An exposed β-strand poses a particular chemical problem: its backbone offers hydrogen bonds to almost any partner strand, so a binder has to tell it from other strands through side chains. This site has such strands, with arginines and acidic residues scattered among hydrophobic ones. It belongs to a Hedgehog/Intein (Hint) domain-containing protein from Defluviimonas, and the sequence shown may be just one domain of it.

Target sequence: MNDEHILSAVVEALSKSEAKAPPAPSKPERPRRSVEWTIGGFCDDARVTTSFGELPIQALRRRDPLRTVEGPLARVERVDRIQLDEAFLEQNPDAQPVRIQAGALGPNRPKTDVLVSPHQAVGVGQYGNDFRRARDLLDRPGVVRQPALGLSYYVFQCEAPATVEVEGLSIHVSP

Starting 64-residue minibinder: QLLTRFYLDEGLPVEADLRDPAEAIREFREVVEEQGFPMEDLEFMREFFSGIRYIPEDSWDEDR

In silico complex, binder last:
């Protein structure tokens, strides 16, 4: 047995685990129930680019006209606020926000630090048109999971599909 | 619809709208009753929604 050292250590560990462990299930240990967080959104104070200036997302209302990459203004059709308390975030770390530091994704992308849902897709790349979820950007400098004591995610829809900006980050919105 | 996805004991994913947890629970209770899902799946869904609050737009501060 040319790998006796490694195999022996593995066999010993397995034997000890089996002998010392309480009756373990024969199946892999997985939660029988779980939740996948599939909600996007930005936290308070992220500013949305409107026809009349930069507006904090908590002040965004139905019918506000947003500037778009496509050119025509896109009117907000709906804004949803989802409030998550501390206990929820502790029990559901998949919902914890990502902080993206100013400039982490390129010049003025974002213009200032933002807290964003890990599910929120934002534009990256030289032109900000390569869309990636915030959780898929955690390997980059300046992009970190930042546990919160409680938060709100703001998600908005427009009357038609459009690309709008939040703190200089491009995002897709739809009806 | 603000949908999130539950993976439950029976293995099938269930999507629920965070904007109306009572409706989502009521609809899932019907599925539990019709298809014989464990009550623990319904209880898990109820516990999840206990820490989430959907804030209707008309309750927001009108000043801006």
């Amino acid at each position: 047995m040319n790998d006796e050292h490694i195999l022996s250590a593995v066999v010993e560990a397995l034997s000890k685990s089996e002998a010392k462990a309480p009756p373990a299930p024969s199946k892999p240990e997985r939660p029988r129930r779980s939740v996948e967080w599939t909600i996007g959104g930005f936290c308070d104070d992220a500013r949305v680019t409107t026809s009349f200036g930069e507006l904090p997302i908590q002040a965004l209302r139905r019918r506000d006209p947003l500037r778009t990459v496509e050119g025509p203004l896109a009117r907000v059709e709906r804004v949803d606020r989802i409030q998550l308390d501390e206990a929820f975030l502790e029990q559901n770390p998949d919902a914890q926000p990502v902080r993206i530091q100013a400039g982490a994704l390129g010049p003025n992308r974002p213009k200032t630090d933002v807290l964003v849902s890990p599910h929120q897709a934002v534009g990256v790349g030289q032109y900000g048109n390569d869309f990636r979820r915030a959780r898929d950007l955690l390997d980059r400098p300046g992009v970190v999971r930042q546990p919160a004591l409680g938060l709100s995610y703001y998600v908005f829809q427009c009357e038609a599909p459009a690309t709008v900006e939040v703190e200089g980050l491009s995002i897709h919105v739809s009806p | 619809q603000l949908l999130t996805r539950f993976y439950l004991d029976e293995g099938l994913p269930v999507e629920a709208d965070l904007r109306d947890p009572a409706e989502a629970i009521r609809e899932f209770r019907e599925v539990v009753e019709e298809q014989g899902f464990p009550m623990e799946d319904l209880e898990f869904m109820r516990e999840f929604f206990s820490g989430i609050r959907y804030i209707p737009e008309d309750s927001w501060d009108e000043d801006r």

Every structure and every effect on binding described here is computed, and none has been measured. Substitutions are always in the binder, and each candidate is compared with the template, the best design up to that point.

What does D41Y, in the binder's second helix, do? Predicted affinity stays about the same. Asp41 forms a salt bridge with target Arg33, whereas the tyrosine finds no steady partner. Binder Asp9 also loses its salt bridge to target Arg32, while binder Glu57 gains packing on target Arg61 and Arg62. The lost charge pairs appear dispensable or compensated, and the template is unchanged.

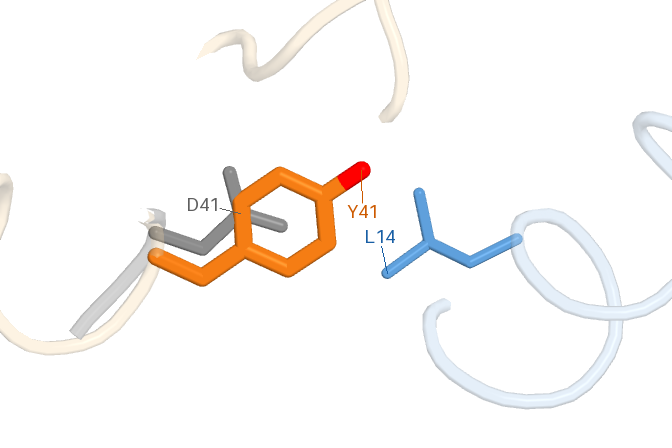
D41Y with target Leu14, the old binder overlaid on the new pose; in the close-ups, the old side chain is gray, the new one orange and target residues blue. Here and below, any dashes link polar atoms that lie close in one sampled model; a bond that most other predictions lack is treated as absent in the text.

How does I55S, in the third strand, fare? Predicted affinity increases. Ile55 packs against target Arg81 and Gln83; serine gives up that packing but keeps the backbone hydrogen bond to Arg81. Among other shifts, binder Thr4 trades a hydrogen bond to target Glu36 for packing on target Trp37 and Ile39. A small polar residue may let the binder settle better in these polar surroundings. I55S enters the template.

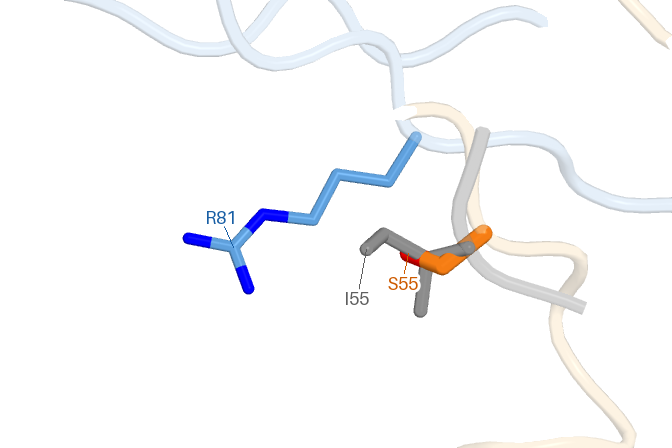
I55S beside target Arg81, with the old binder overlaid on the new pose.

What follows from E27P, in the first helix? Predicted affinity decreases sharply. Glu27 rests against target Leu7, outside the main site, and with proline no reliable binding arrangement emerges. Proline lacks the amide hydrogen that a helix needs, so it may disturb the binder's own fold. Glu27 stays.

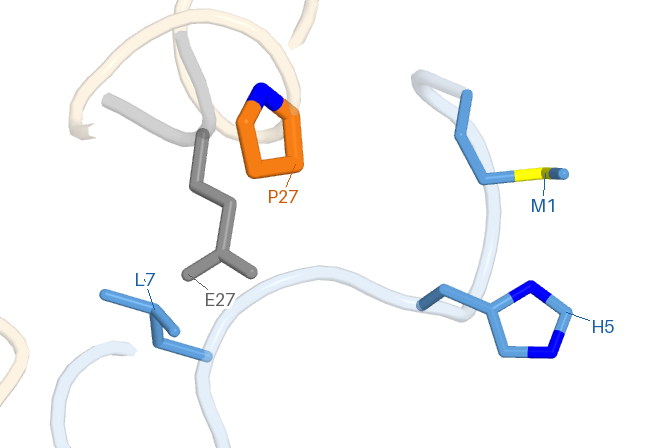
E27P overlaid on the earlier pose, with target Met1, His5 and Leu7.

What is the effect of S55E, in the third strand? Predicted affinity decreases. Glutamate keeps serine's backbone hydrogen bond to target Arg81 and adds both packing and a salt bridge with that residue, but the binder shifts on the target. A larger side chain here seems to cost more in fit than the charge pair repays, so serine remains.

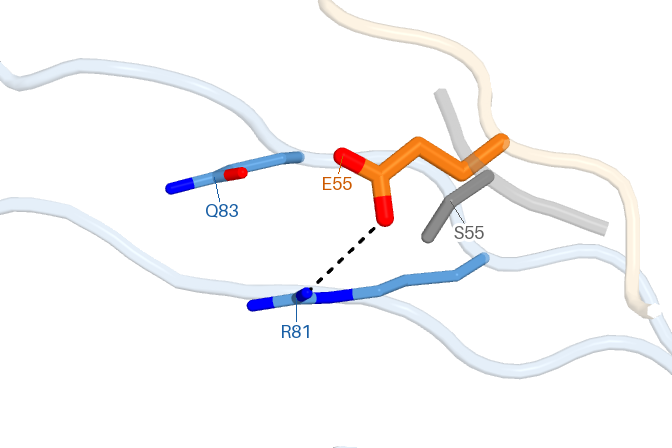
S55E with target Arg81 and Gln83.

How does the first helix respond to E27D? The result is a large decrease in predicted affinity. Where Glu27 packs on target Leu7, the aspartate version yields no dependable complex, despite having the same charge. Aspartate and proline are both shorter than glutamate and poorer helix formers, so reach or helix stability may matter, though the contacts cannot settle which. The template keeps glutamate.

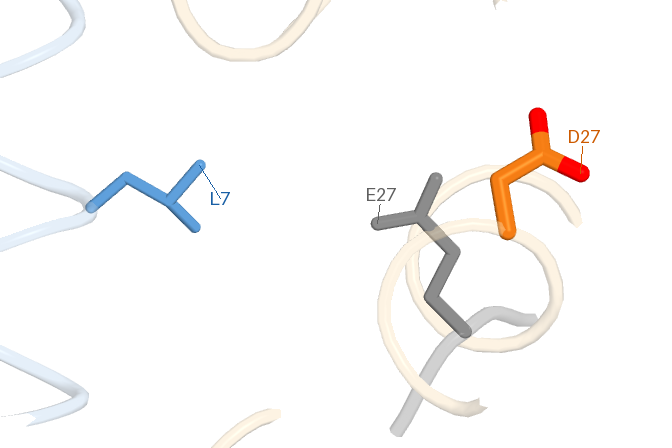
E27D with target Leu7.

What about L18I, in a binder loop? This candidate increases predicted affinity. Leu18 touches target Trp37, Ile39 and Ile82; isoleucine keeps Ile39 and Ile82 and lets go of Trp37. Binder Leu2 now reaches Ile39 too, and binder Arg19 stops packing against the like-charged target Arg78. Since the two isomers are similarly hydrophobic, shape is the likely reason. L18I is carried forward.

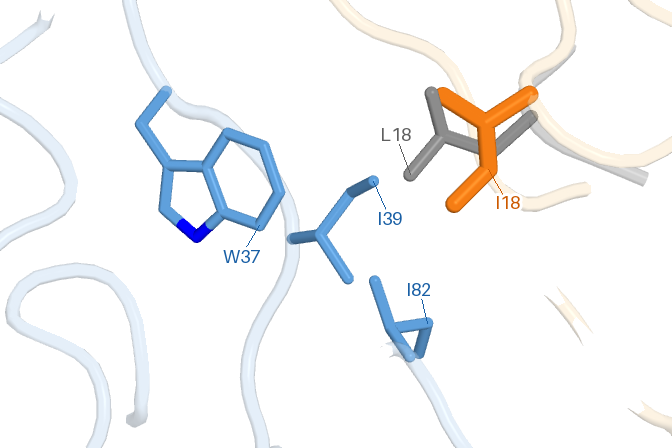
L18I with target Trp37, Ile39 and Ile82.

Where does Y54I, in the third strand, lead? It leads to a decrease in predicted affinity. Tyr54 packs on target Asp80 and hydrogen bonds to it. Isoleucine, which has no hydroxyl, packs on target Ile82 instead, and binder Leu2 loses touch with target Ile39. The new hydrophobic contact apparently cannot replace the tyrosine's fit against Asp80, and Tyr54 is retained.

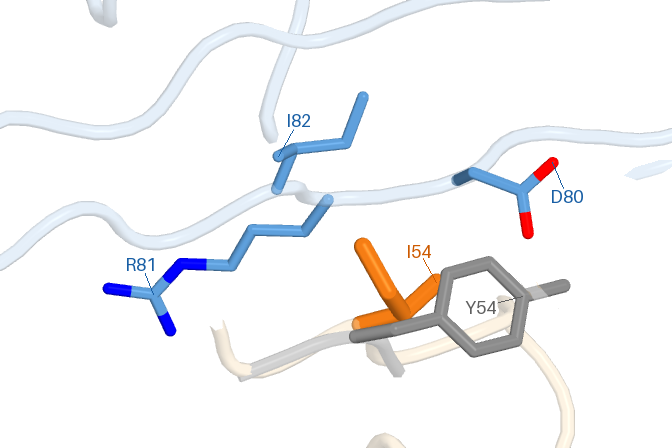
Y54I with target Asp80, Arg81 and Ile82.

What happens with S55R, in the same strand? Predicted affinity decreases steeply. The backbone hydrogen bond to target Arg81 survives, but the new arginine brings positive charge close to it and the binder moves. Binder Glu57 loses its backbone pairing with target Val79, and binder Arg64 its salt bridge with target Asp64. Serine has now outdone isoleucine, glutamate and arginine, suggesting that bulk is unwelcome and repulsion compounds it. Serine stays.

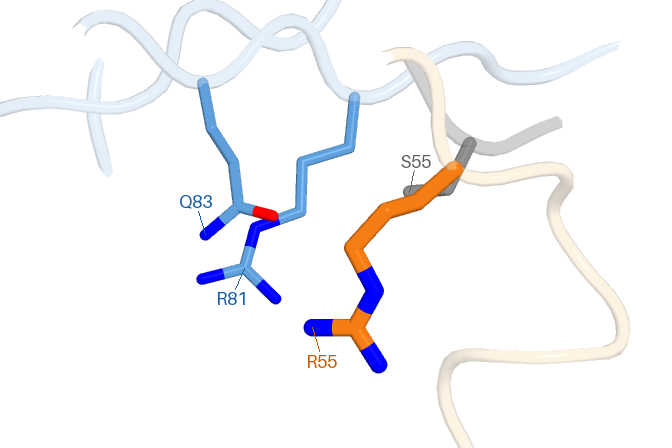
S55R with target Arg81 and Gln83.

How does Y54R, one position earlier, compare with the template? There is a large decrease in predicted affinity. Arginine could in principle pair with target Asp80, the partner of Tyr54, yet no credible docking is found. Target Arg78 and Arg81 might repel it. Taken with the isoleucine result, this suggests a need for tyrosine's flat ring and hydroxyl, which the template keeps.

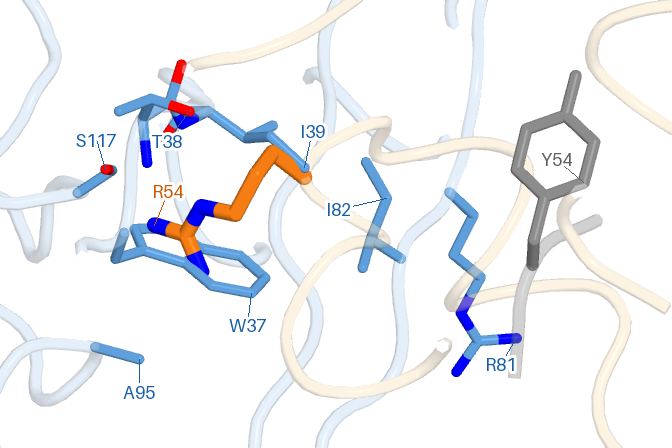
Y54R overlaid on the earlier pose, among target residues including Trp37, Ile39, Arg81 and Ile82.

What do Y7Q in the first strand, G51P at the end of the second helix and R53K in the third strand do together? Predicted affinity decreases greatly. In the template, Tyr7, Gly51 and Arg53 make backbone hydrogen bonds with target Ser34, Asp85 and Gln83, respectively; the candidate has no well-defined bound position. Proline in place of flexible glycine is a chemical suspect, but this combination cannot assign blame. The set is dropped.

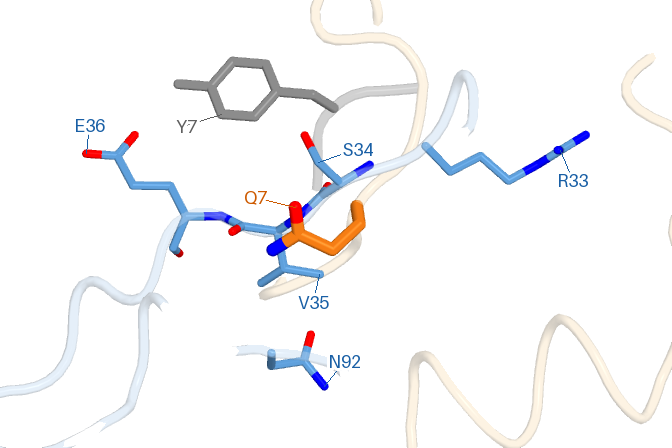
Y7Q overlaid on the earlier pose, with target Arg33, Ser34, Val35, Glu36 and Asn92.

And what does R53K do alone? Predicted affinity is essentially unchanged. Lysine, like arginine, packs on target Gln83 and pairs with its backbone, so either long basic side chain seems to serve. R53K by itself therefore does not explain the preceding loss. The template retains Arg53.

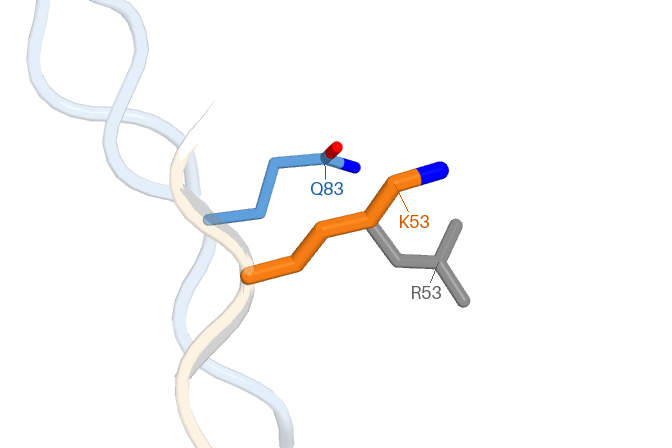
R53K beside target Gln83, with the old binder overlaid on the new pose.

What comes of S50H, in the second helix? A marked decrease in predicted affinity follows. Ser50 only grazes target Asp85, yet with histidine the complex cannot be modelled with confidence. So faint a contact does not explain the result; the ring may crowd the target or upset the end of the helix. Ser50 is kept.

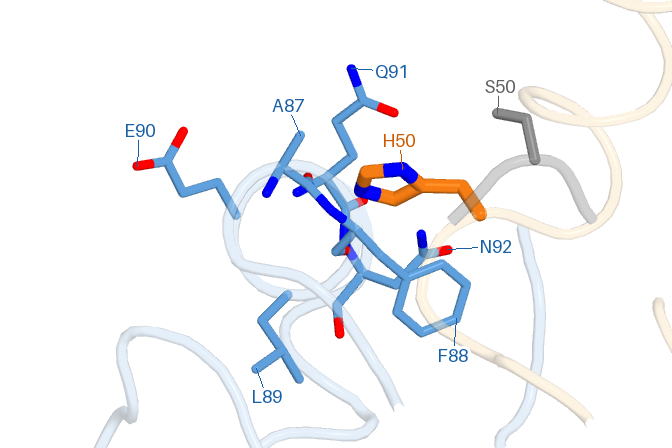
S50H overlaid on the earlier pose, near target residues Ala87 through Asn92.

How does R5S, in the first strand, turn out? Predicted affinity decreases. Arg5 holds target Glu36 through both backbone pairing and a salt bridge, and serine preserves only the pairing. Farther away, binder Arg64 loses its contacts with target Ala59 and Asp64. The charge pair probably helps secure the strand, although the distant losses may contribute. Arg5 remains.

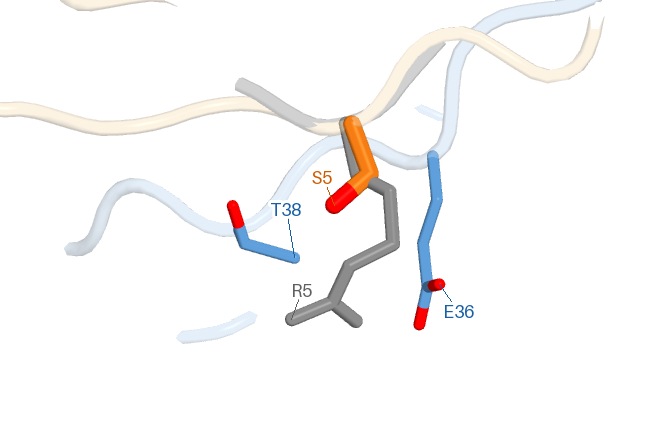
R5S with target Glu36 and Thr38.

What difference does L2Y, near the start of that strand, make? Predicted affinity holds roughly level. Leu2 packs on target Ile39, Asp80 and Ile82. Tyrosine stays against Asp80 but exchanges the isoleucine contacts for hydrogen bonds to target Arg78 and Asp80. At this border between greasy and charged surface, the two kinds of contact seem about equally useful. Leucine stays in the template.

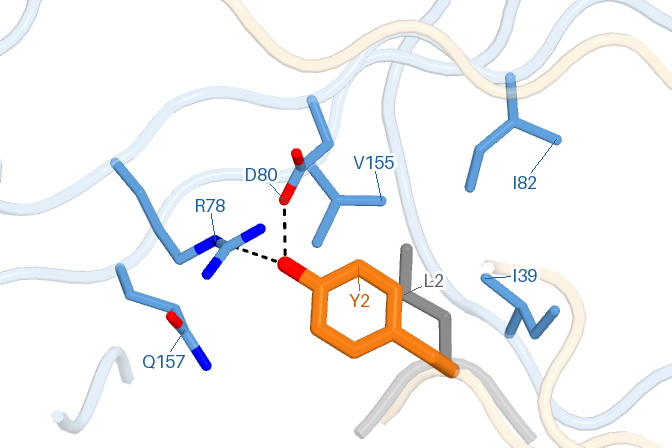
L2Y with target residues including Ile39, Arg78, Asp80 and Ile82.

What is the outcome of F44L, in the second helix? The substitution decreases predicted affinity. The ring of Phe44 lies across target Arg33, Ser34 and Val35, while leucine reaches only Arg33. Hydrophobic character alone is apparently insufficient, and the broad aromatic face may be needed to cover this strand. Phe44 is retained.

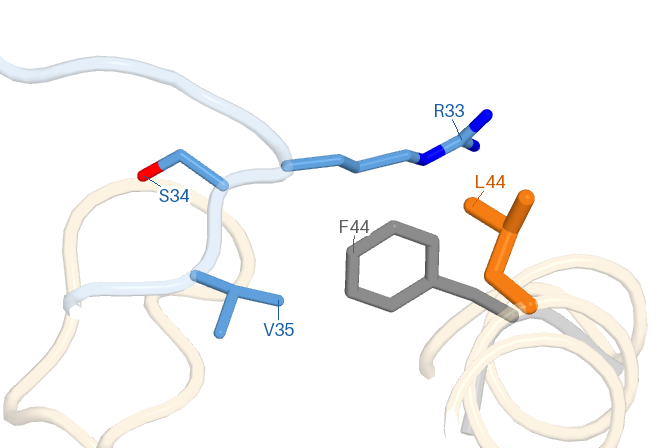
F44L with target Arg33, Ser34 and Val35.

How does the first strand take T4L? Predicted affinity shows no clear change. In the current template Thr4 packs on target Trp37, and leucine extends that contact to target Val35 and Ile39. A nonpolar side chain suits such neighbours, but the wider coverage brings no evident gain, and the contacts do not say why. Threonine remains.

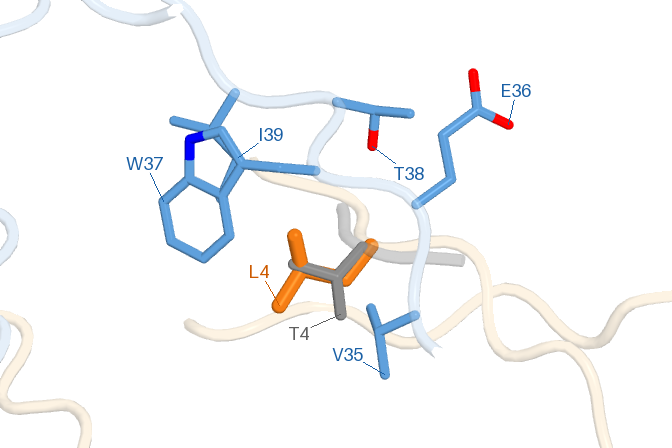
T4L with target residues Val35 through Ile39.

What does D9W, in the loop after that strand, produce? It produces a decrease in predicted affinity. Asp9 engages target Arg32 with a backbone hydrogen bond and a salt bridge; tryptophan loses both and merely brushes target Arg30. The D41Y candidate shed this salt bridge without a net cost, so the backbone bond or the added bulk may matter as well. Asp9 stays.

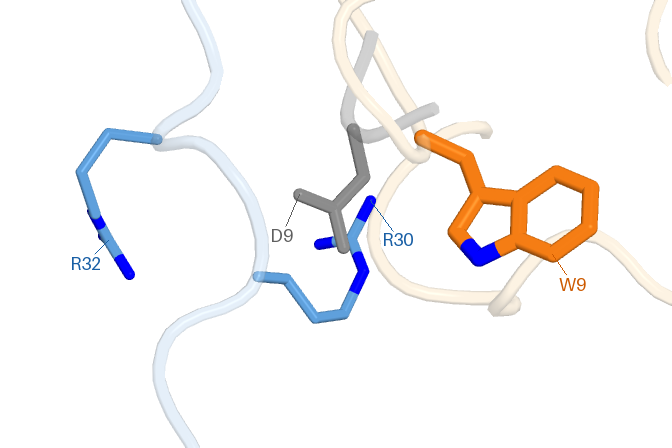
D9W with target Arg30 and Arg32.

What results from L8N, at the end of the first strand? Predicted affinity is much as before. Leucine and asparagine each make only glancing contact with target Arg32 and Arg33, which may be why a switch from nonpolar to polar matters so little. The template is unaltered.

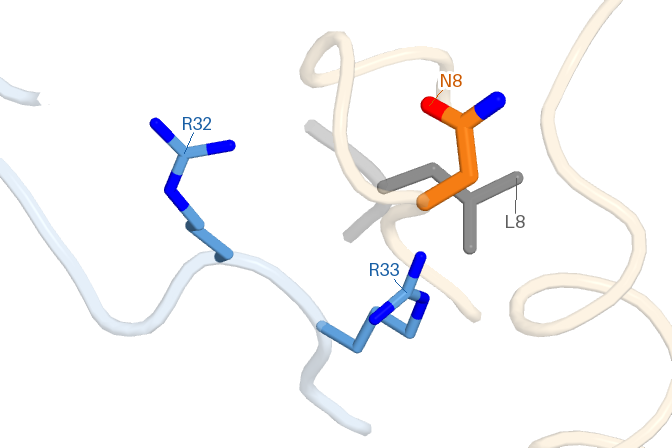
L8N beside target Arg32 and Arg33, with the old binder overlaid on the new pose.

What do T4V, Y7Q and L8F, all in the first strand, do together? Predicted affinity increases. Val4 packs on target Val35, Trp37 and Ile39, where threonine meets only Trp37. Gln7 keeps the backbone pairing with target Ser34 but gives up tyrosine's hydrogen bond and packing with target Glu36. Phe8 turns a marginal contact into packing on target Arg33, whose side chain can suit an aromatic ring.

No single substitution can be credited, especially as Leu4 reaches the same residues as Val4 without a gain. Y7Q is tolerated in this company, which points further toward G51P as the trouble in the earlier combination. All three substitutions join the template.

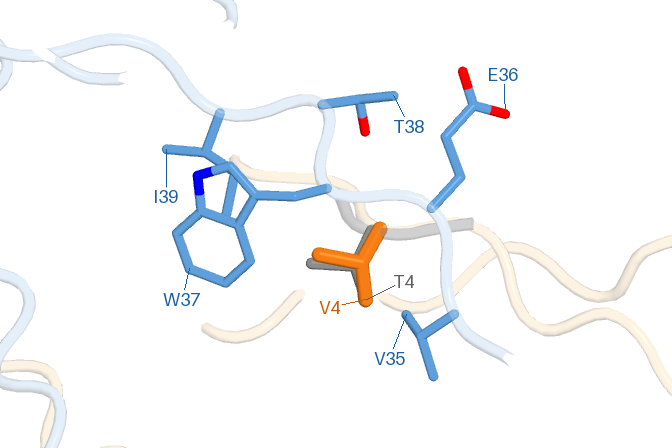
T4V with target residues Val35 through Ile39.

This candidate is the best overall. It carries T4V, Y7Q, L8F, L18I and I55S, its interface is modelled with confidence, and its predicted affinity is far higher than that of the starting design.

Final sequence: QLLVRFQFDEGLPVEADIRDPAEAIREFREVVEEQGFPMEDLEFMREFFSGIRYSPEDSWDEDR

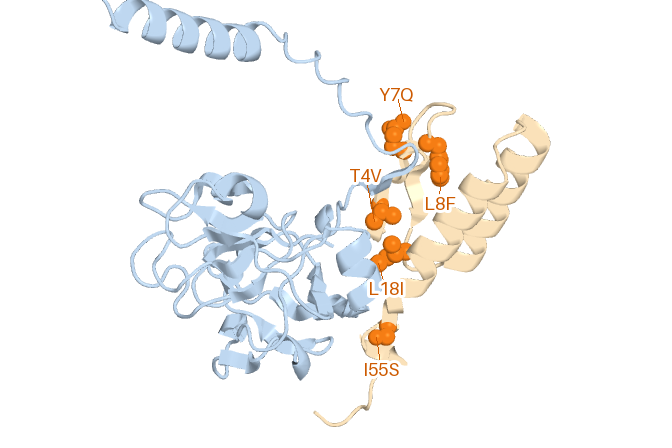
The whole final complex, with the target pale blue, the binder pale orange and side chains that differ from the start shown as orange spheres.

The predictions favor a binder that pairs backbone to backbone with two stretches of the target, Arg32 to Glu36 and Val79 to Asp85, and covers the hydrophobic surface of target Val35, Trp37, Ile39 and Ile82. On the binder, they favor isoleucine at 18, phenylalanine at 44, tyrosine at 54 facing target Asp80, and a small serine at 55 beside target Arg81. Arg5 and Asp9 supply opposite charges for target Glu36 and Arg32, while Val4, Gln7 and Phe8 are supported only as a set. Binder Phe48, Ile52 and Trp60 also pack against the target, but their importance is untested. Binder positions 2, 41 and 53 each accept the alternative tried.

The predictions argue against long charged side chains at binder position 55, isoleucine or arginine at 54, histidine at 50, tryptophan at 9, proline or aspartate at 27, and probably proline at 51. Across the site, they favor side chains whose size and shape preserve the strand pairing, since an extra contact or salt bridge is no guarantee of higher predicted affinity.